# An antibody Fv against a Lachnospiraceae excisionase

The target was an excisionase from Lachnospiraceae. Its site comprised a partly hydrophobic helical surface and the adjoining C-terminal tail.

Target sequence: MGEKREELKLPWWKQYTFSVEEAAQYFRIGENKIRQMIAQTPYANWILRNGNRVQIKRILFEQFIDSLEAV

Starting Fv: VH: EVQLVESGGGLVQPGGSLRLSCAASGFLVFFYAVHWVRQAPGKGLEWVASINTLFDKIYYADSVKGRFTISADTSKNTAYLQMNSLRAEDTAVYYCARFERKKKKKKQNHYWGQGTLVTVSS VL: DIQMTQSPSSLSASVGDRVTITCRASQSISDYLAWYQQKPGKAPKLLIYSATYLQSGVPSRFSGSRSGTDFTLTISSLQPEDFATYYCQQLNSIPLTFGQGTKVEIK

Predicted complex (target, then binder):
Amino acid sequence: MGEKREELKLPWWKQYTFSVEEAAQYFRIGENKIRQMIAQTPYANWILRNGNRVQIKRILFEQFIDSLEAV
Amino acid sequence: EVQLVESGGGLVQPGGSLRLSCAASGFLVFFYAVHWVRQAPGKGLEWVASINTLFDKIYYADSVKGRFTISADTSKNTAYLQMNSLRAEDTAVYYCARFERKKKKKKQNHYWGQGTLVTVSS
Amino acid sequence: DIQMTQSPSSLSASVGDRVTITCRASQSISDYLAWYQQKPGKAPKLLIYSATYLQSGVPSRFSGSRSGTDFTLTISSLQPEDFATYYCQQLNSIPLTFGQGTKVEIK
Repeated sequence: MGEKREELKLPWWKQYTFSVEEAAQYFRIGENKIRQMIAQTPYANWILRNGNRVQIKRILFEQFIDSLEAV
Repeated sequence: EVQLVESGGGLVQPGGSLRLSCAASGFLVFFYAVHWVRQAPGKGLEWVASINTLFDKIYYADSVKGRFTISADTSKNTAYLQMNSLRAEDTAVYYCARFERKKKKKKQNHYWGQGTLVTVSS
Repeated sequence: DIQMTQSPSSLSASVGDRVTITCRASQSISDYLAWYQQKPGKAPKLLIYSATYLQSGVPSRFSGSRSGTDFTLTISSLQPEDFATYYCQQLNSIPLTFGQGTKVEIK
């Protein structure tokens, strides 16, 4: 299959932002749960708002998740 | 500053019901598990129930399973313990708490409320 | 379920004494153990978290140590305000469990 360069392709661990759908796959947290997290903390540093689109800053969200307690 | 404030304790007859509240501030109960721990007069500490809203996990001690229900209202940032079919052995001070396992530089780890007394007596 | 066996159940000591209290877990809990001090009518006060870390604002005479599933709280020089009951708590898994407590009485 011929391929032309139309988009940047990065390994998952090098992507700067995720869509909510991509974050759900990467972090194994349901999409609805992530949207609830956004609603609970609408000004969190790991949220990037681009018009009506919401993106997740991978490194910052990873740090936020690491700060949470399971117990 | 993290705070937990219990309310709703009181005197109730055996077989009765009571709802305890744990009002949280300084953190969101959506993200952090809330635990209920009780202490009967002159006795030790006994874990009762836990809710982790983020991961949809709810746990009960065997001694209360089927009689107590833990819940949270994230809009009020409050956890609840609904206690039904109360028995004399449920008489205790009930604390709500937030616990931590991670080794982080923090001013405070593990947070407790002041407790609310529940007395189950004729 | 993980049982926490705390000993002794009570002790009597003089001001200045070195006091040790132990908790043994029935299975591995890593370092997920807390030590609390409790005075009558009060909520437990955290002394040590993660087995060995001193909580901010707690006097340095309190220390925690771990050897496998054996955990020790040490008060290096007992003070009059240390009259209280002490508890360990495991945080490795649900059900969260506490030791039975150790009442420390000052002679």

All structures and binding effects here were computed, so experiments might show something different. Antibody residues carry HC (heavy chain) or LC (light chain) and are numbered sequentially along each chain; residues without a prefix are the target's.

At the start, HC Phe30 and HC Phe31 lay against the helical surface around Met37, and the second HC loop met Lys33. The third HC loop followed the tail, whose last residue, Val71, sat between the two antibody chains. This design was the first reference.

## The tail and the helical surface

Mutating LC isoleucine 94 to tyrosine gave a design that was superior by the score. The isoleucine had made no lasting contact, whereas the tyrosine rested against Val71. The larger ring probably covered the valine well enough to offset two losses: LC Leu96 left Val71, and HC Asn52 gave up its hydrogen bond to the Ala70 backbone. This mutant became the reference.

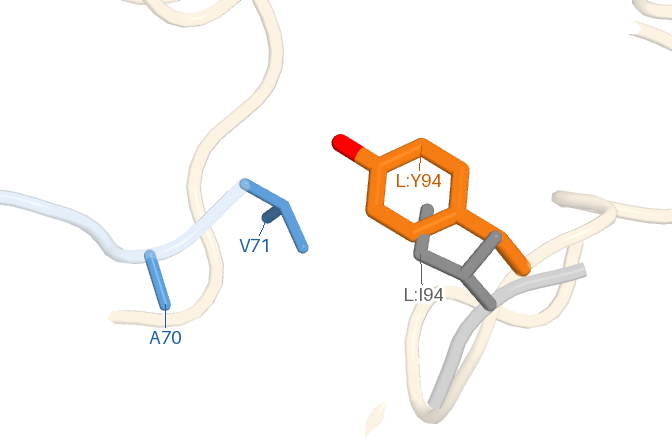
LC isoleucine 94 to tyrosine beside Ala70 and Val71, with the old side chain gray, the new one orange and target residues blue. Each close-up shows one of several predicted models, with close polar atoms joined by dashes; the description keeps to bonds found in a majority of the models.

A mutant combining HC asparagine 52 to phenylalanine, HC lysine 57 to asparagine, HC arginine 101 to lysine and HC lysine 102 to arginine was predicted to bind more weakly. HC Phe52 settled against Glu69 and Ala70, HC Lys101 kept the old contacts, and HC Asn57 stayed clear of the target. HC Arg102 lacked the lysine's contact with Ser67 and its backbone hydrogen bond to Glu69, suggesting a looser hold on the tail.

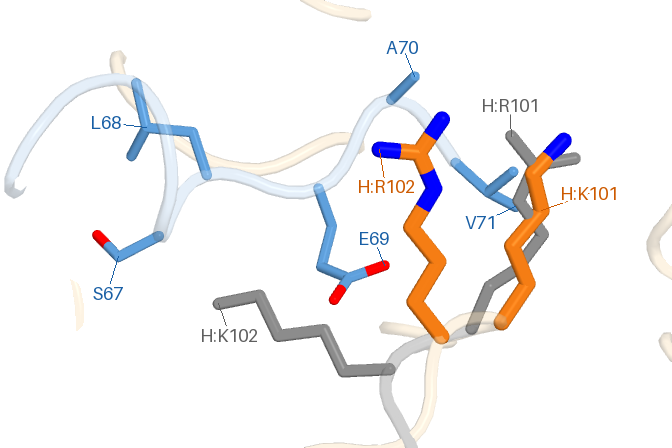
HC lysine 102 to arginine and HC arginine 101 to lysine along Ser67 to Val71.

Changing HC phenylalanines 30 and 31 to leucine, HC phenylalanine 55 to tyrosine and HC glutamate 100 to leucine was inferior by the score. The leucines replacing the two rings no longer reached Lys33, Gln40 or Thr41, and HC Leu54 lost Lys33 and Met37. New contacts, including HC Tyr55 against Ile29, apparently did not make up for the thinner coverage.

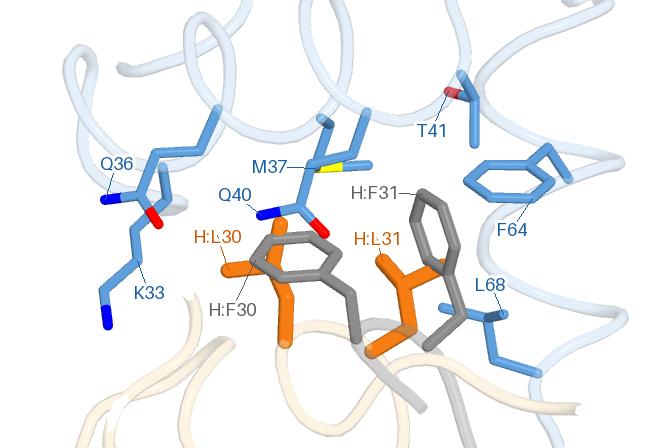
HC phenylalanines 30 and 31 to leucine near Lys33, Met37, Gln40 and Thr41.

Predicted binding was much weaker with HC asparagine 52 to arginine, HC lysine 106 to arginine, HC glutamine 108 to glutamate and LC tyrosine 94 to leucine. HC Arg52 gained a hydrogen bond to the Val71 backbone, but LC Leu94 lost the valine and HC Lys102 let go of Ser67 and Glu69. HC positions 106 and 108 made no stable contact, so rearrangement along the tail seemed the likelier cause.

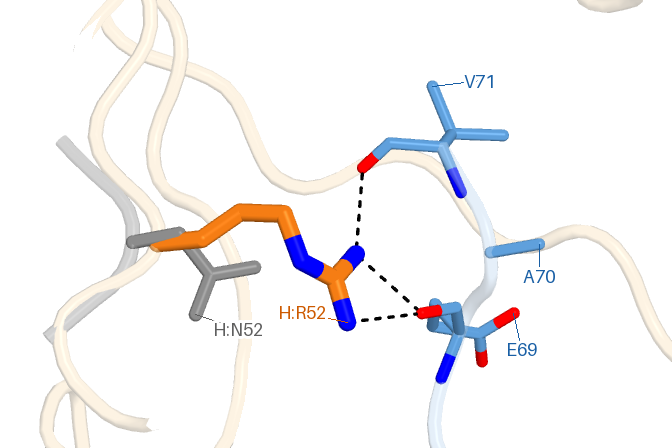
HC asparagine 52 to arginine beside Glu69, Ala70 and Val71.

## The light-chain edge

Pairing HC tyrosine 32 to phenylalanine with LC leucine 91 to proline was inferior by the score. The HC ring still met Leu68, while the proline lost a faint contact with Val71. Several contacts of the third HC loop with Ser67 and Glu69 also disappeared. Proline may have disturbed that loop's support, although the pairing left the cause open.

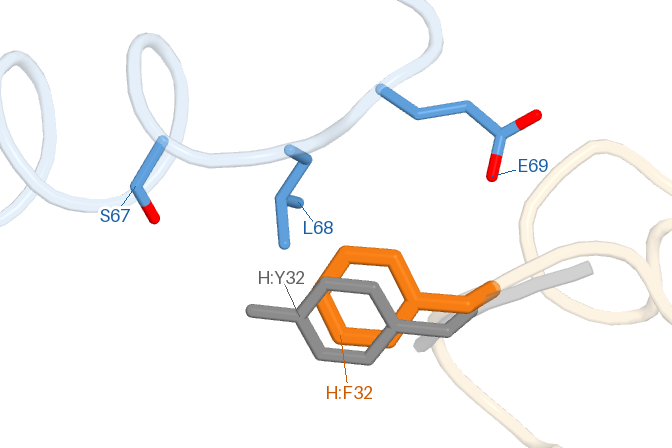
HC tyrosine 32 to phenylalanine near Ser67, Leu68 and Glu69.

The single mutant LC leucine 91 to histidine was predicted to bind more weakly. Both side chains only grazed Val71, so the contacts did not explain the result.

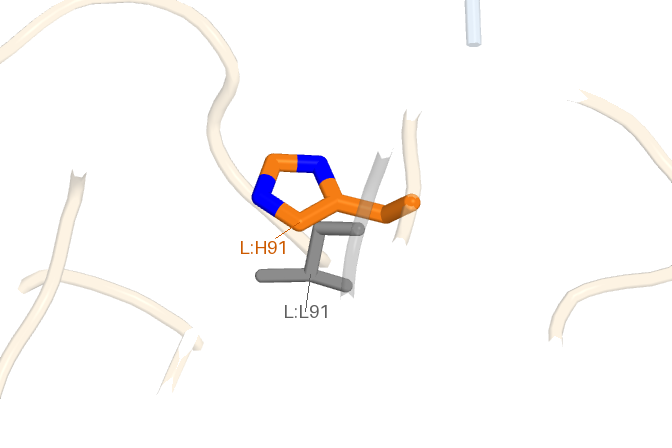
LC leucine 91 to histidine, with no target residue near enough to draw.

Mutating LC tyrosine 53 to lysine left predicted binding about the same. Neither residue engaged the target, which probably explained why a charge could replace a ring. The reference was retained.

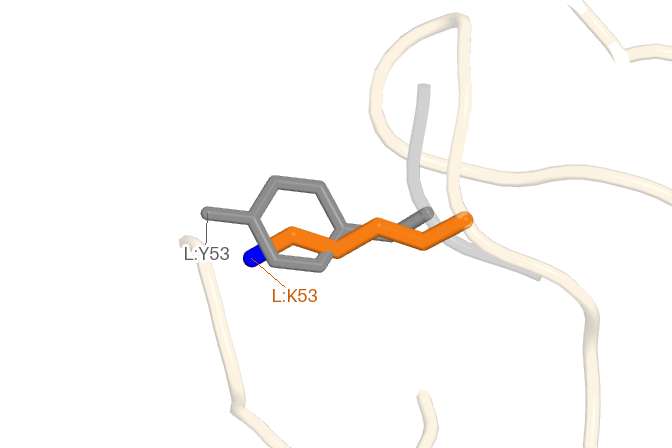
LC tyrosine 53 to lysine, with no target residue in view.

## Around Met37 and Leu68

HC phenylalanine 31 to isoleucine, on its own, was far inferior by the score. The ring had spanned Met37, Gln40, Thr41, Phe64 and Leu68, whereas isoleucine reached only the last two. HC Phe30 also lost Gln40, and contacts with Glu69 fell away, despite some new packing elsewhere. Hydrophobicity alone seemed insufficient: a short, branched side chain could not bridge the two helices as the ring had.

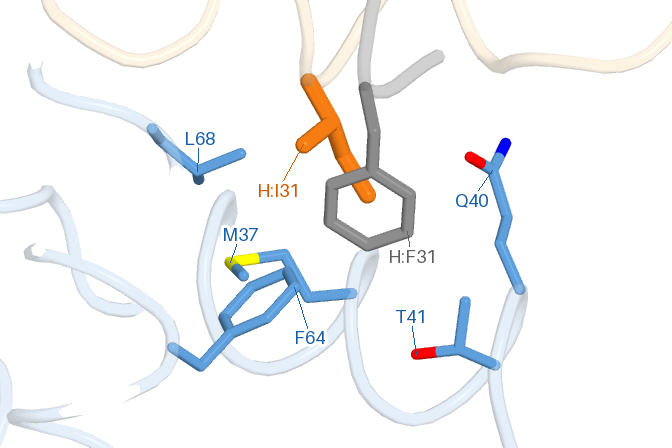
HC phenylalanine 31 to isoleucine among Met37, Gln40, Thr41, Phe64 and Leu68.

With HC asparagine 52 to serine and HC leucine 54 to isoleucine, the Fv was predicted to bind more tightly. The serine merely brushed Ala70, and the isoleucine kept the leucine's contacts with Lys33 and Met37. The main gain was next door, where HC Phe55 now lay across Leu68, Glu69 and Ala70. The pair may have let the loop settle closer to the tail, outweighing lost packing by HC Phe30 on Lys33 and HC Glu100 on Glu69. Both mutations entered the reference.

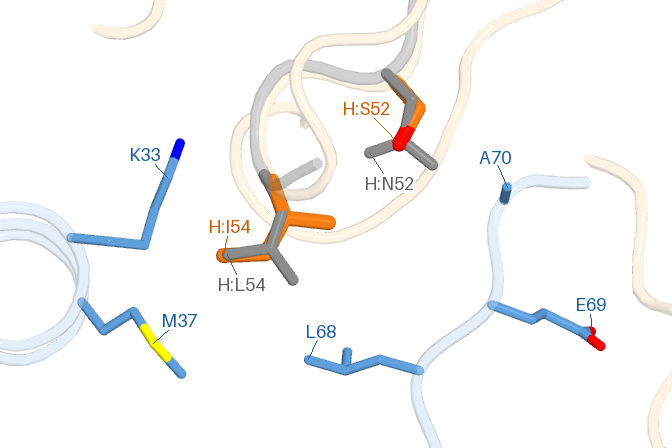
HC leucine 54 to isoleucine and HC asparagine 52 to serine near Lys33, Met37 and Ala70.

## The rim and the tail's backbone

HC leucine 28 to proline with HC lysine 102 to arginine was about level by the score and was not kept. The proline largely withdrew from Gln40. The arginine hydrogen-bonded to the backbone of Ser67 instead of Asp66 and preserved the main-chain bond to Glu69, plausibly an even exchange.

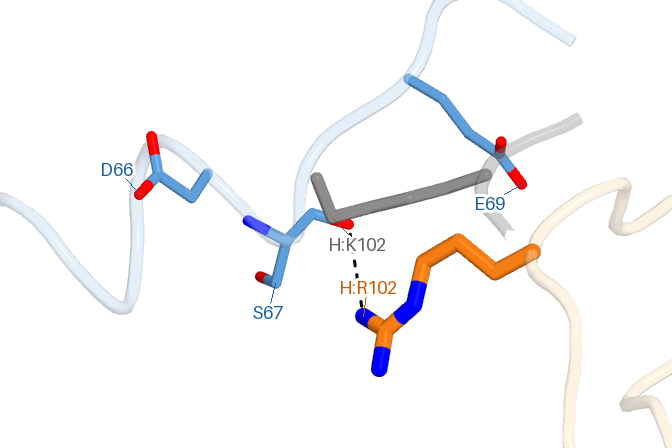
HC lysine 102 to arginine beside Asp66, Ser67 and Glu69.

Combining HC leucine 28 to phenylalanine with LC tyrosine 94 to phenylalanine weakened predicted binding. HC Phe28 met Thr41 in place of Gln40. LC Phe94 still covered Val71 but lacked the hydrogen bond that the tyrosine made to the Ala70 backbone in this reference. The missing hydroxyl was a reasonable suspect, though it was not tested alone.

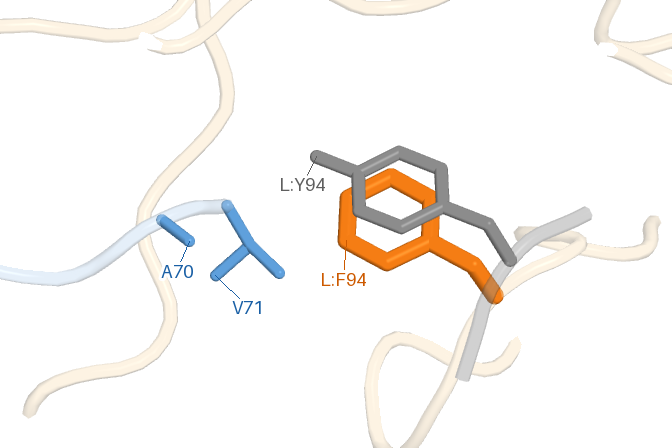
LC tyrosine 94 to phenylalanine beside Ala70 and Val71.

By itself, HC lysine 102 to arginine made no appreciable difference to the score. The arginine touched Ser67 but lost Asp66 and Glu69, and the HC Ile54 backbone lost its bond to Lys33. These contacts did not account for the neutral outcome. The reference kept its lysine.

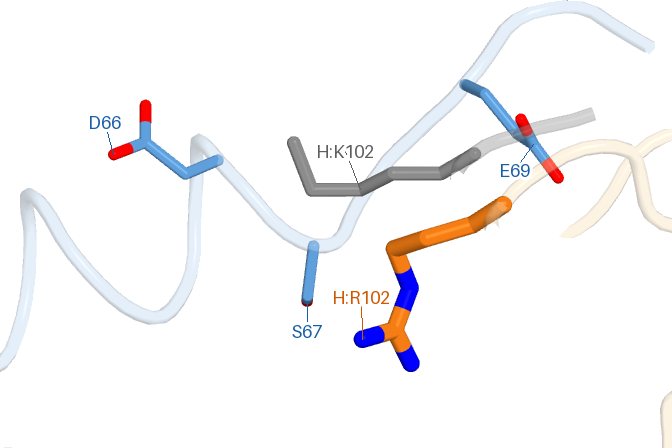
HC lysine 102 to arginine, shown with Asp66, Ser67 and Glu69.

## Across the heavy-chain loops

The mutant carrying HC phenylalanine 30 to tyrosine, HC phenylalanine 31 to leucine, HC arginine 101 to tyrosine and HC lysine 102 to arginine was far inferior by the score. It could not be placed reliably on the target, so its contacts were unknown. The original residues had held both the helices and the tail, and altering both anchors may have been too disruptive.

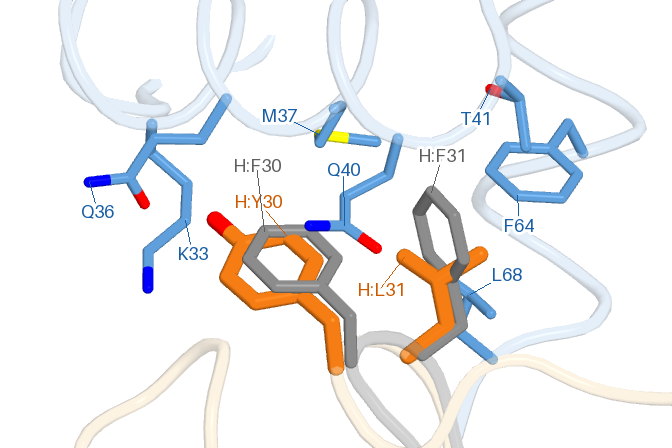
HC phenylalanine 31 to leucine and HC phenylalanine 30 to tyrosine, overlaid on the reference pose near Met37, Gln40 and Phe64.

Much weaker binding was predicted for HC phenylalanine 30 to tyrosine, HC tyrosine 32 to isoleucine, HC aspartate 56 to asparagine and HC glutamate 100 to tyrosine. HC Tyr30 gained a hydrogen bond to Gln36, but HC Ile32 fell short of Leu68. Neutral HC Asn56 could not keep the salt bridge to Lys33, which also lost contacts with HC Thr53 and HC Ile54. Several losses probably added up.

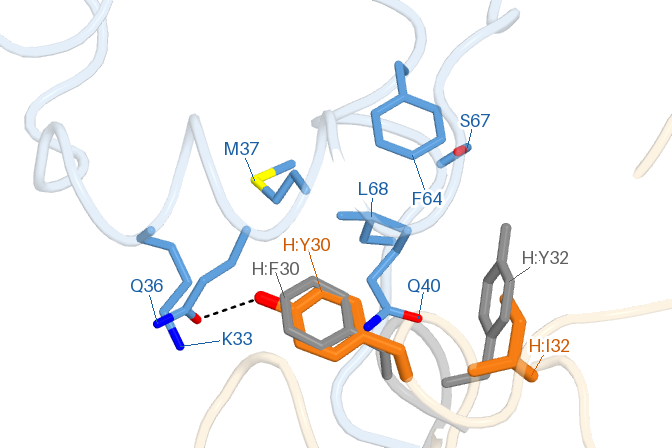
HC phenylalanine 30 to tyrosine and HC tyrosine 32 to isoleucine near Gln36, Met37 and Leu68.

Together, HC isoleucine 54 to leucine, HC glutamate 100 to threonine, LC tyrosine 32 to asparagine and LC tyrosine 94 to threonine were greatly inferior by the score. LC Thr94 lost the bond to Ala70 and scarcely reached Val71, while HC Phe55 left Leu68 and HC Lys102 lost its backbone bond to Glu69. HC Leu54 picked up Leu68 and HC Tyr59 met Val71, but these apparently could not replace the earlier hold on the tail.

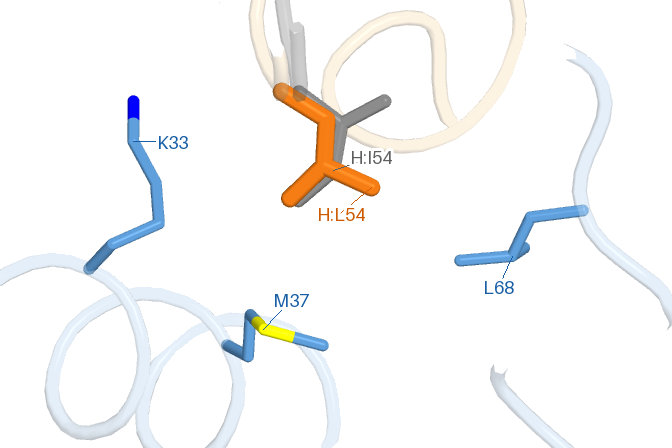
HC isoleucine 54 to leucine among Lys33, Met37 and Leu68.

A mutant with HC leucine 28 to proline, HC isoleucine 54 to phenylalanine, HC lysine 102 to arginine and LC aspartate 31 to serine was predicted to bind more tightly. HC Phe54 kept Lys33 and Met37 and extended to Leu68. HC Arg101 and HC Arg102 both formed salt bridges with Glu69, which no longer lay close to the like charge of HC Glu100. Lys33, however, lost its bonds with HC Thr53 and HC Asp56.

The proline and arginine mutations had been neutral together earlier, and LC position 31 made no steady contact. The new ring was therefore a plausible contributor, perhaps in concert with the arginine, but no mutant isolated it. All four mutations were carried forward.

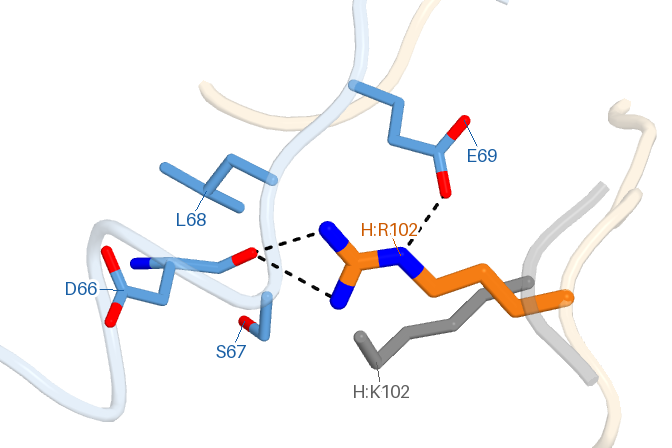
HC lysine 102 to arginine along Asp66 to Glu69, with the earlier binder overlaid on the new pose.

HC proline 28 to valine, HC phenylalanine 31 to lysine, HC tyrosine 32 to aspartate and HC phenylalanine 54 to lysine sharply weakened predicted binding. No trustworthy pose emerged. Three rings that had covered Met37, Phe64 and Leu68 had become charged side chains, which would probably be costly to bury against that nonpolar surface.

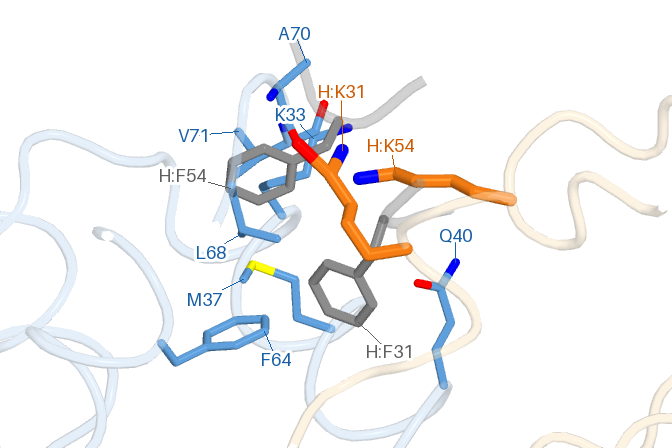
HC phenylalanines 31 and 54 to lysine, shown with Met37, Phe64 and Leu68.

HC histidine 35 to tyrosine with HC phenylalanine 55 to tyrosine was far inferior by the score. The pose shifted: HC Tyr35 only skimmed Val71, against which the histidine had rested, and HC Tyr55 met Val71 instead of Leu68, Glu69 and Ala70. HC Phe31 also lost Gln40. Extra bulk around the tail may have displaced it, though either mutation could have been responsible.

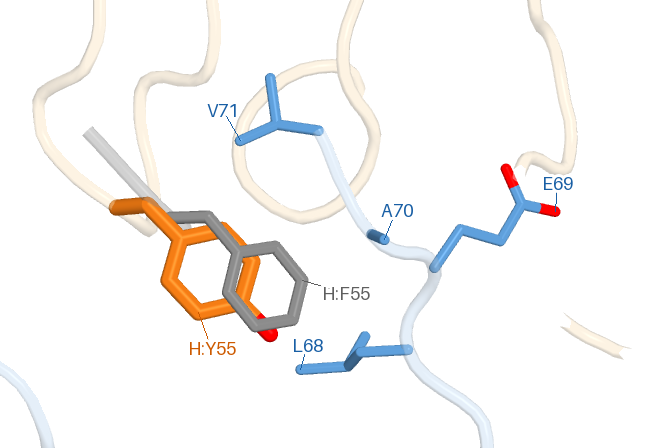
HC phenylalanine 55 to tyrosine along Leu68 to Val71.

## The whole interface

The best design carried HC Pro28, HC Ser52, HC Phe54, HC Arg102, LC Ser31 and LC Tyr94. It was far superior to the start by the score, and its interface was predicted with confidence.

Final Fv: VH: EVQLVESGGGLVQPGGSLRLSCAASGFPVFFYAVHWVRQAPGKGLEWVASISTFFDKIYYADSVKGRFTISADTSKNTAYLQMNSLRAEDTAVYYCARFERRKKKKKQNHYWGQGTLVTVSS VL: DIQMTQSPSSLSASVGDRVTITCRASQSISSYLAWYQQKPGKAPKLLIYSATYLQSGVPSRFSGSRSGTDFTLTISSLQPEDFATYYCQQLNSYPLTFGQGTKVEIK

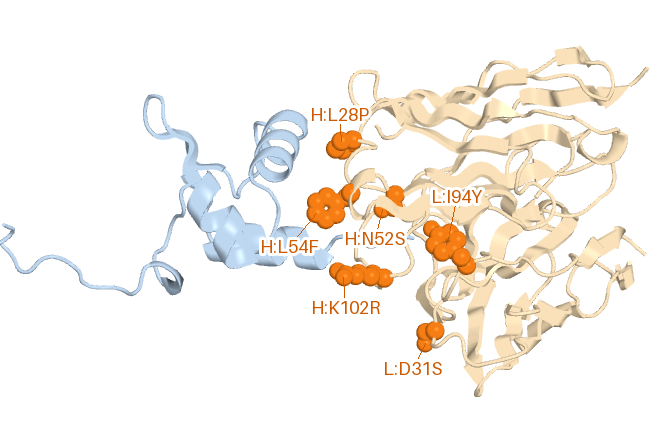
The final complex, with the target pale blue, the binder pale orange and side chains that differ from the start as orange spheres.

The predictions favored aromatic coverage of the surface around Met37, Phe64 and Leu68. The clearest evidence was for HC Phe31, with HC Phe30, HC Tyr32, HC Phe54 and HC Phe55 completing the cluster. Along the tail, they favored long, basic side chains at HC positions 101 and 102, facing Glu69 and the nearby backbone, although arginine alone offered no advantage over lysine at the latter. At the tip, they favored LC Tyr94, which could both cover Val71 and hydrogen-bond to Ala70, with HC His35 and LC Leu91 retained beside the valine.

The changes to avoid, on these predictions, were smaller or charged residues in the aromatic cluster, loss of the LC Tyr94 ring or hydroxyl, histidine or proline at LC position 91, and added bulk at HC positions 35 and 55. Most of those warnings came from combined mutations, so they were less certain than the cases for keeping HC Phe31 and LC Leu91.